The target is an acetyltransferase from Gammaproteobacteria.

Target sequence: MNFTHKKVTTSDKDFASLVQELNSSLRQITDDSGESSFSPDEFNSQLDGCMVVCLDNQPVACGVFRYFSDGVCELKRMYSKQPKAGAFILNLLEEFAISLGYHEAILSTRRVNLKAVRFYQRNGYKECAPYGKYIGVSRSICLSKPLSPSQST

Starting minibinder: MQQQQDQEEERRILRAIEILNRIHARRFQASWNRMEVLERRGDRRRLRIVEREYERDAERWDRLFDYLFERLDRVRRRLQ

Modelled complex:
Amino acid sequence: MNFTHKKVTTSDKDFASLVQELNSSLRQITDDSGESSFSPDEFNSQLDGCMVVCLDNQPVACGVFRYFSDGVCELKRMYSKQPKAGAFILNLLEEFAISLGYHEAILSTRRVNLKAVRFYQRNGYKECAPYGKYIGVSRSICLSKPLSPSQST
Amino acid sequence: MQQQQDQEEERRILRAIEILNRIHARRFQASWNRMEVLERRGDRRRLRIVEREYERDAERWDRLFDYLFERLDRVRRRLQ
């Protein structure tokens, strides 16, 4: 498969369309409209990153990272409807975050969302201490991954 | 009088949530570790079985916590 990708902002039409699909999928799985919305006017192009992946000019995956704390970014709005596109965009977002100086990525997802749980497990994420609004929310799992340029040779 | 009973009910619900959070976290970690091991071994048949068990268990825990948080919300509204 020949994926293409683009760096966008959260006001991008393709991103918005994929987020609507994500919200519908999460509601079906968890009886919930999804995680907190990521407002377009809160996107900071110096600290945050947003990407869309396309196959044959059709958007098939998206994701965002935002500044959480010094050296730490939080993944939000991760979605893919095409085999292998999720891992593709996750790797790109992680490399993008590294280029901005981040050394750790964190995220939260519902434990009932087996597809998401297994996806992050396969991609090197491990459970971390709950953070922010997830403190005391056991139905969500918080995950983290150290980010480093491991191919520095 | 009624306020005191409601405060006691709130404390019982919060303690139940705390205890159940710890039990749930241990069960999740066990399932997480087992799925990782089975995947490393290439045992896809057992992995699928464990994944289905995990998914059903997670749904039951979700319903339990929804019930407890709904009760907590009702008690807290009475205490306002």

All structures and outcomes here come from computational predictions of each variant's interface, not from measurements.

## Mutant 1

The combination p.Glu39Ala + p.Glu51Gln + p.Asp66Thr is predicted to be severely damaging. In the starting binder, Glu39 forms salt bridges with target Arg118 and Arg122, Glu51 with target Arg118, and Asp66 with target Arg139. Neutralising these acids probably costs too much charge complementarity, and no reliable binding mode remains.

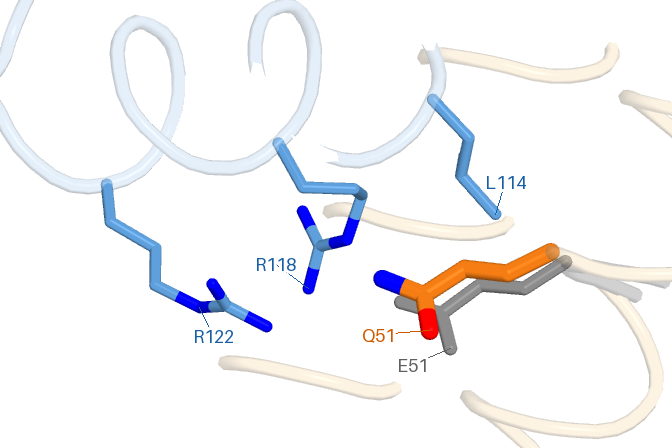
The p.Glu51Gln edit overlaid on the earlier pose near target Leu114, Arg118 and Arg122, with the old side chain gray, the new one orange and target residues blue. Here and below, any dashes link polar atoms that lie close in one sampled model; a bond that most other predictions lack is treated as absent in the text.

## Mutant 2

With p.Asn33Asp + p.Glu55Tyr, the modelled interface deteriorates sharply. Binder Asn33 has no stable partner to lose, while Glu55 rests against target Leu114. The mutant's placement is uncertain, and these contacts do not explain so large a loss.

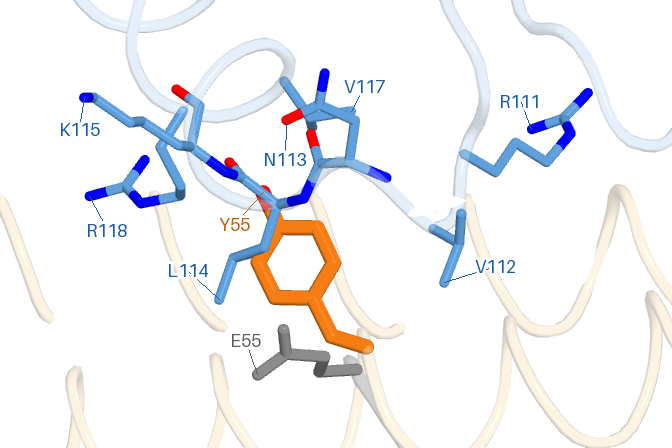
The p.Glu55Tyr edit overlaid on the earlier pose, near target Val112 and Leu114.

## Mutant 3

Heavy damage is predicted for p.Glu51Gln + p.Glu59Lys + p.Asp62Ile. The edits remove acids that pair with target Arg118 and Arg110, and reverse the charge beside target Val112. A more positive binder plausibly suits this arginine-rich surface poorly.

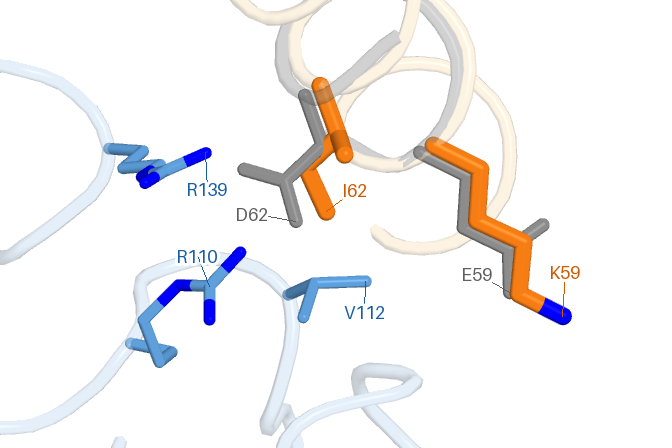
The p.Asp62Ile and p.Glu59Lys edits on the earlier pose, with target Arg110, Val112 and Arg139.

## Mutant 4

The modelled interface deteriorates badly under p.Glu39Asn + p.Ala58Lys + p.Phe65His. The binder gives up Glu39's salt bridges, puts a long cation where alanine meets target Val112, and changes the ring lying against target Ser138. Any of these could contribute.

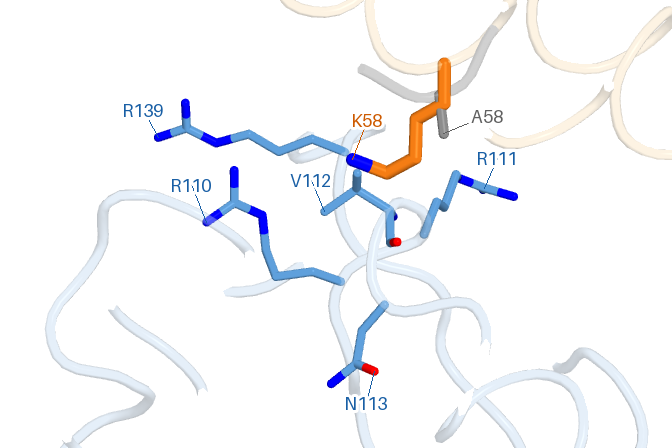
The p.Ala58Lys edit on the earlier pose, near target Arg110, Arg111 and Val112.

## Mutant 5

The pair p.Trp32Leu + p.Ala58Val is predicted to be advantageous and becomes the incumbent, the design that further edits build on. Binder Trp32 touches target Val117, Gln121, Ile141 and Leu143, whereas leucine keeps only Val117. Binder Val58, larger than alanine, reaches target Arg111 as well as Val112.

The binder also shifts. Its Gln29 now hydrogen bonds to target Gln121, Glu36 pairs with target Arg122, and Phe69 meets target Gly136, although binder Asn21 and Phe28 lose some packing. The smaller residue at 32 may permit this reseating, but neither edit is tested alone.

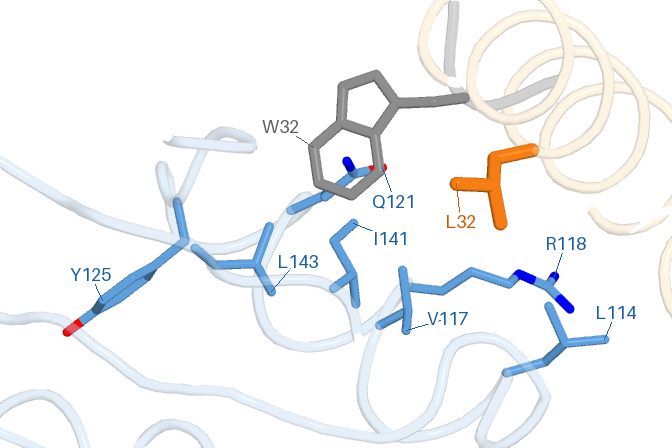
The p.Trp32Leu edit among target Val117, Gln121, Ile141 and Leu143.

## Mutant 6

Introducing p.Phe28Ile + p.Glu36Thr + p.Leu47Ala + p.Phe69Leu is predicted to be highly damaging. The binder loses aromatic rings against target Arg111 and Gly136, plus an acid bridging target Arg118 and Arg122. Binder Leu47 only grazes the target, making it a less obvious suspect.

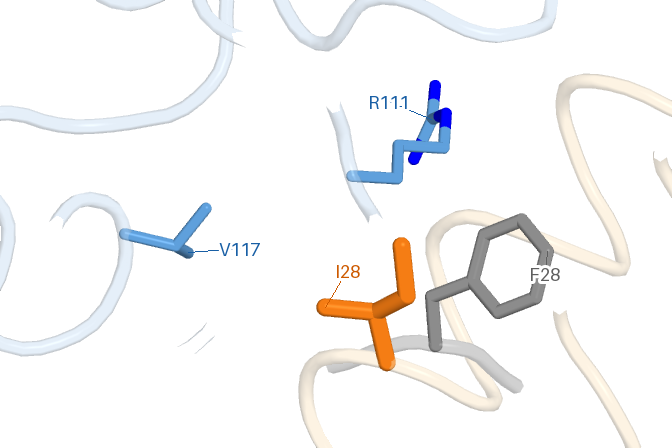
The p.Phe28Ile edit beside target Arg111 and Val117.

## Mutant 7

With p.Phe28Tyr + p.Leu32Ala + p.Glu36Ala + p.Asp62Ser, the modelled interface deteriorates greatly. In the incumbent, Asp62 hydrogen bonds to target Ser138 and pairs with target Arg139. Removing it together with Glu36 probably weakens both binder helices' attachment, and alanine may fall short of target Val117.

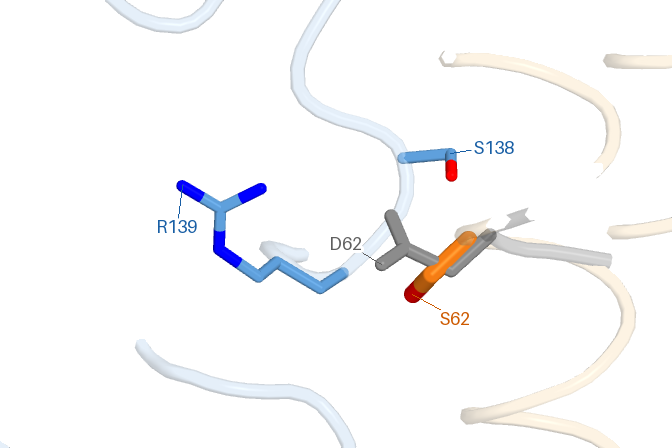
The p.Asp62Ser edit overlaid on the earlier pose, with target Ser138 and Arg139.

## Mutant 8

The prediction for p.Leu32Trp + p.Glu36Asn is strongly damaging. Tryptophan fits the starting binder but may crowd target Val117 in the shifted arrangement. Meanwhile, neutral asparagine cannot maintain the salt bridges to target Arg118 and Arg122.

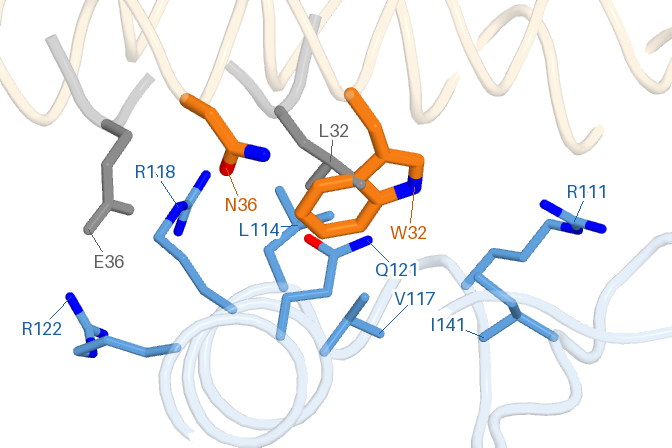
The p.Leu32Trp and p.Glu36Asn edits near target Val117, Arg118, Gln121 and Arg122.

## Mutant 9

After p.Ala25Asp + p.Glu39Leu, the modelled interface deteriorates steeply. Binder Ala25 lies just within reach of target Glu127, so aspartate there could be repelled. Leucine at 39 offers only hydrocarbon to target Arg118 and Arg122, where the incumbent supplies a countercharge.

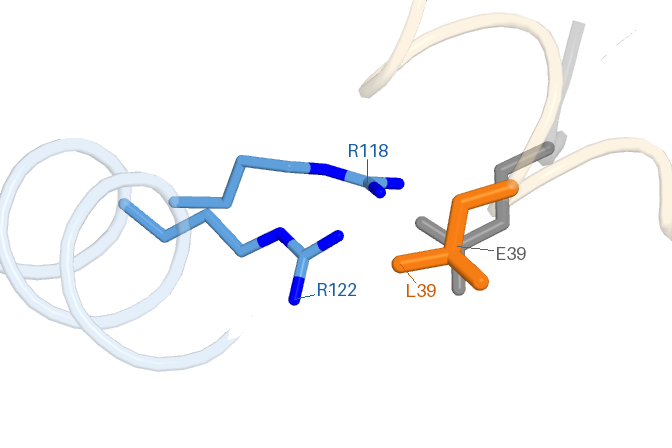
The p.Glu39Leu edit on the earlier pose, facing target Arg118 and Arg122.

## Mutant 10

Combining p.Glu36Arg + p.Glu51Phe is predicted to be very damaging. Both binder glutamates pair with target Arg118 in the incumbent. Arginine likely turns attraction into repulsion, and phenylalanine cannot replace an ionic contact, even if it could lie against target Leu114.

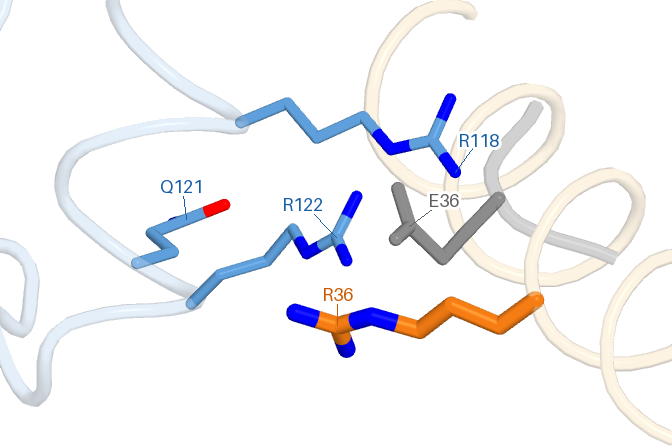
The p.Glu36Arg edit with target Arg118, Gln121 and Arg122.

## Mutant 11

A large deterioration of the modelled interface follows p.Phe28Tyr + p.Leu32Tyr. Binder Phe28 leans on target Arg111, and Leu32 on target Val117. Extra bulk and hydroxyl groups may be hard to accommodate, though there is no trustworthy pose to confirm it.

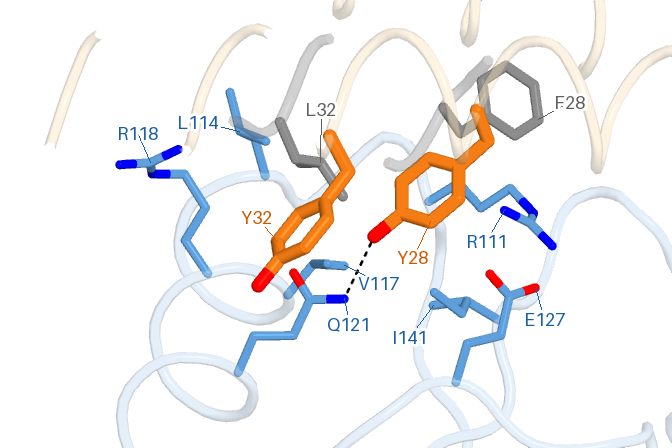
The p.Phe28Tyr and p.Leu32Tyr edits near target Arg111, Val117 and Gln121.

## Mutant 12

The edits p.Leu32Asn + p.Glu39Leu are predicted to be severely damaging. Each looks chemically mismatched: a polar amide replaces the hydrophobic partner of target Val117, while a hydrophobe replaces the acid facing target Arg118 and Arg122.

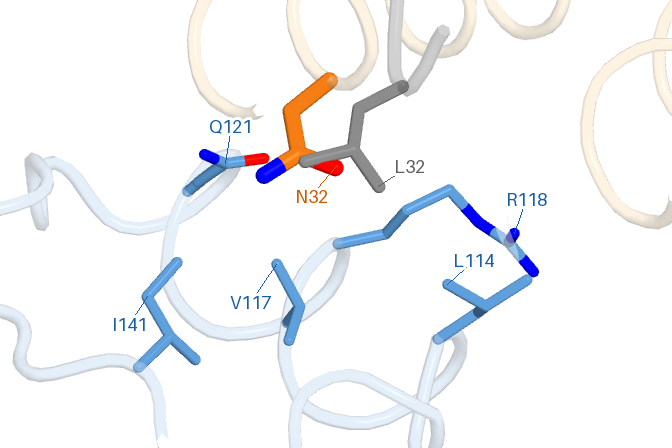
The p.Leu32Asn edit among target Leu114, Val117 and Ile141.

## Mutant 13

Under p.Glu39Asn + p.Asp62Asn + p.Arg63Pro, the modelled interface deteriorates drastically. Amides can hydrogen bond but lack the charge to pair with target Arg118, Arg122 and Arg139. Binder Arg63 makes no lasting contact, yet proline there could distort the second helix.

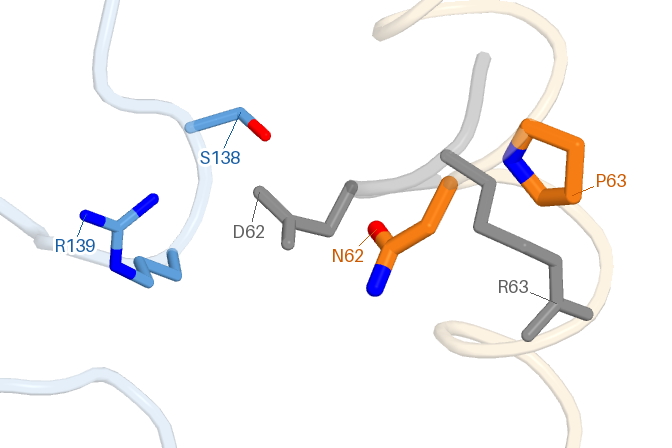
The p.Asp62Asn and p.Arg63Pro edits on the earlier pose, with target Ser138 and Arg139.

## Mutant 14

With p.His24Arg + p.Asn33Asp, the modelled interface improves, giving a new incumbent. Binder His24 merely brushes target Arg111 and Ser138. The longer arginine lies against the former and hydrogen bonds to the latter, which may outweigh the nearby like charge. Binder position 33 stays out of contact, so Arg24 is the likelier contributor, though it is not isolated. Binder Asp62 also trades its salt bridge with target Arg139 for a hydrogen bond to that residue's backbone.

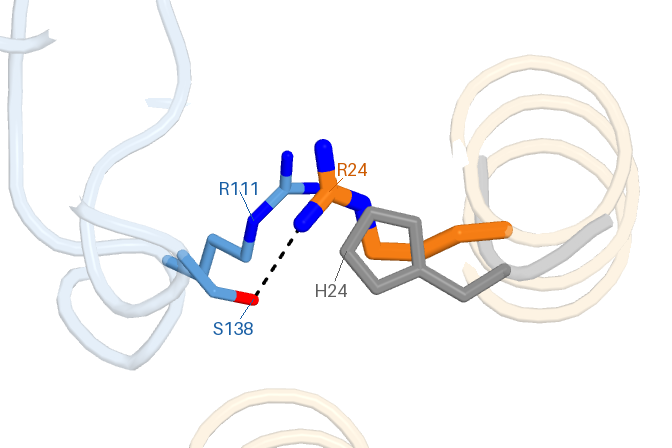
The p.His24Arg edit beside target Arg111 and Ser138.

## Mutant 15

The pair p.Glu36Asp + p.Arg48Ala is predicted to be tolerated, with essentially no change, so the incumbent stays. The shorter acid holds target Arg118 but lets go of Arg122, and binder position 48 has no steady partner either way. Charge at 36 seems to matter more than length.

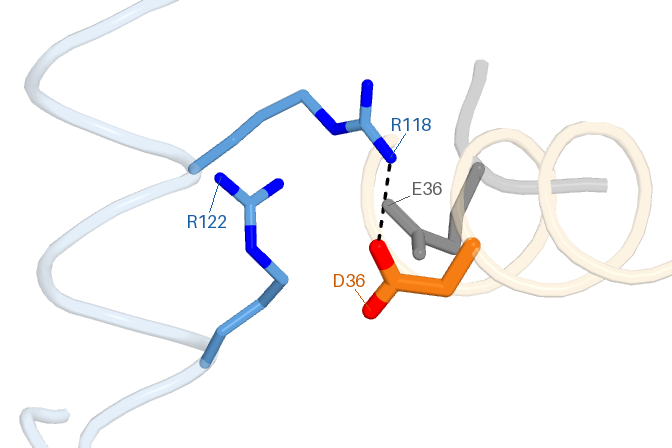
The p.Glu36Asp edit facing target Arg118 and Arg122.

## Mutant 16

Major damage is predicted from p.Arg11Glu + p.Arg24His + p.Gln29Asn + p.Glu39Asn. Binder Arg11 makes no regular contact, but the other edits withdraw Arg24 from target Ser138, shorten the hydrogen-bonding partner of target Gln121, and neutralise binder Glu39 again. Their shares cannot be separated.

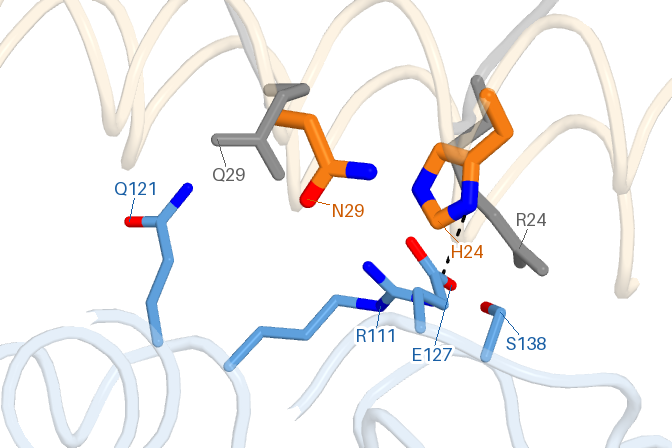
The p.Arg24His and p.Gln29Asn edits with target Arg111, Gln121 and Ser138.

## Mutant 17

The set p.Asn21Glu + p.Glu36Asp + p.Ile49Glu + p.Glu55Tyr is predicted to be advantageous and is carried forward. Binder Tyr55 covers target Val112 and Leu114, where the incumbent's glutamate reaches only Val112, and a ring plausibly suits this hydrophobic patch. Binder Glu21 skims target Pro130, Asp36 retains target Arg118, and Glu49 has no stable partner.

Elsewhere, binder Leu32 gains target Gln121 and Asp66 pairs with target Arg139, while binder Tyr54 and Val58 shed some packing. Both edits of mutant 2 are now in the incumbent, suggesting that their effects depend on the surrounding sequence and pose.

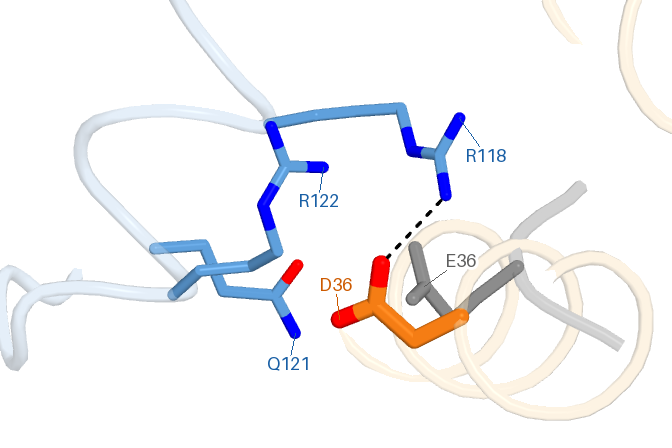
The p.Glu36Asp edit with target Arg118, Gln121 and Arg122.

## Mutant 18

The modelled interface improves with p.Glu21Tyr + p.Asp62Thr + p.Phe69Tyr, and these edits are kept. Binder Tyr21 settles against target Pro130, a commonly favourable pairing of rings, while Tyr69 preserves the contact with target Gly136. Binder Thr62 rests on target Ser138, and binder Asp66 takes over hydrogen bonding to that serine at the cost of its salt bridge. This handover may explain why Asp62 is dispensable here. Binder Phe28 and Phe65 lose their packing contacts.

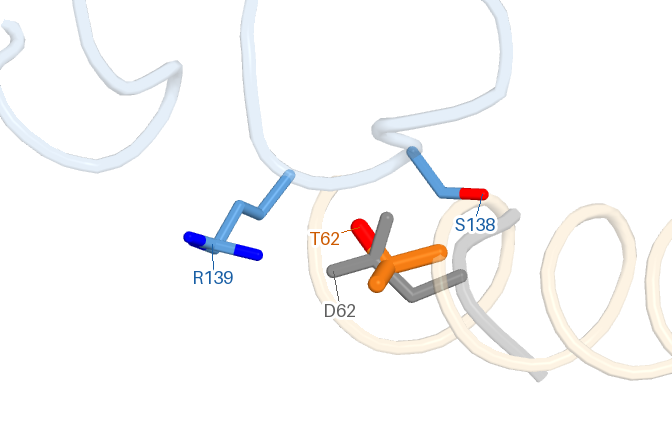
The p.Asp62Thr edit beside target Ser138 and Arg139.

## What the predictions favour

Mutant 18 is the best design overall, with a confidently modelled interface and far better predicted binding than the start. It accumulates the edits of mutants 5, 14, 17 and 18.

Final sequence: MQQQQDQEEERRILRAIEILYRIRARRFQASLDRMDVLERRGDRRRLREVEREYYRDVERWTRLFDYLYERLDRVRRRLQ

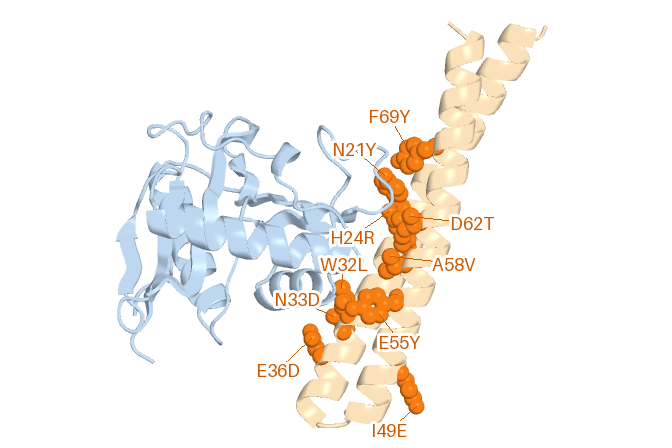
The final complex, with the target pale blue, the binder pale orange and side chains differing from the start as orange spheres.

The predictions favour acids at binder positions 36 and 39, facing target Arg118 and Arg122, with either aspartate or glutamate serving at 36. Every mutant that removes either charge fares far worse, though always alongside other edits.

Next to these, they favour hydrophobic cover: binder Leu32 on target Val117, binder Met35, Tyr54 and Tyr55 around target Leu114, and binder Val58 on target Arg111, whose backbone hydrogen bonds to binder Tyr54. Along the target's loops, the preferred design places aromatics at 21 and 69 against target Pro130 and Gly136, arginine at 24 along target Arg111, and small polar side chains at 62 and 66 by target Ser138.

On the evidence of combined edits, the predictions disfavour tiny, polar or aromatic replacements for binder Leu32, an acid at 25 beside target Glu127, lysine at 58 or 59, and proline within the second helix.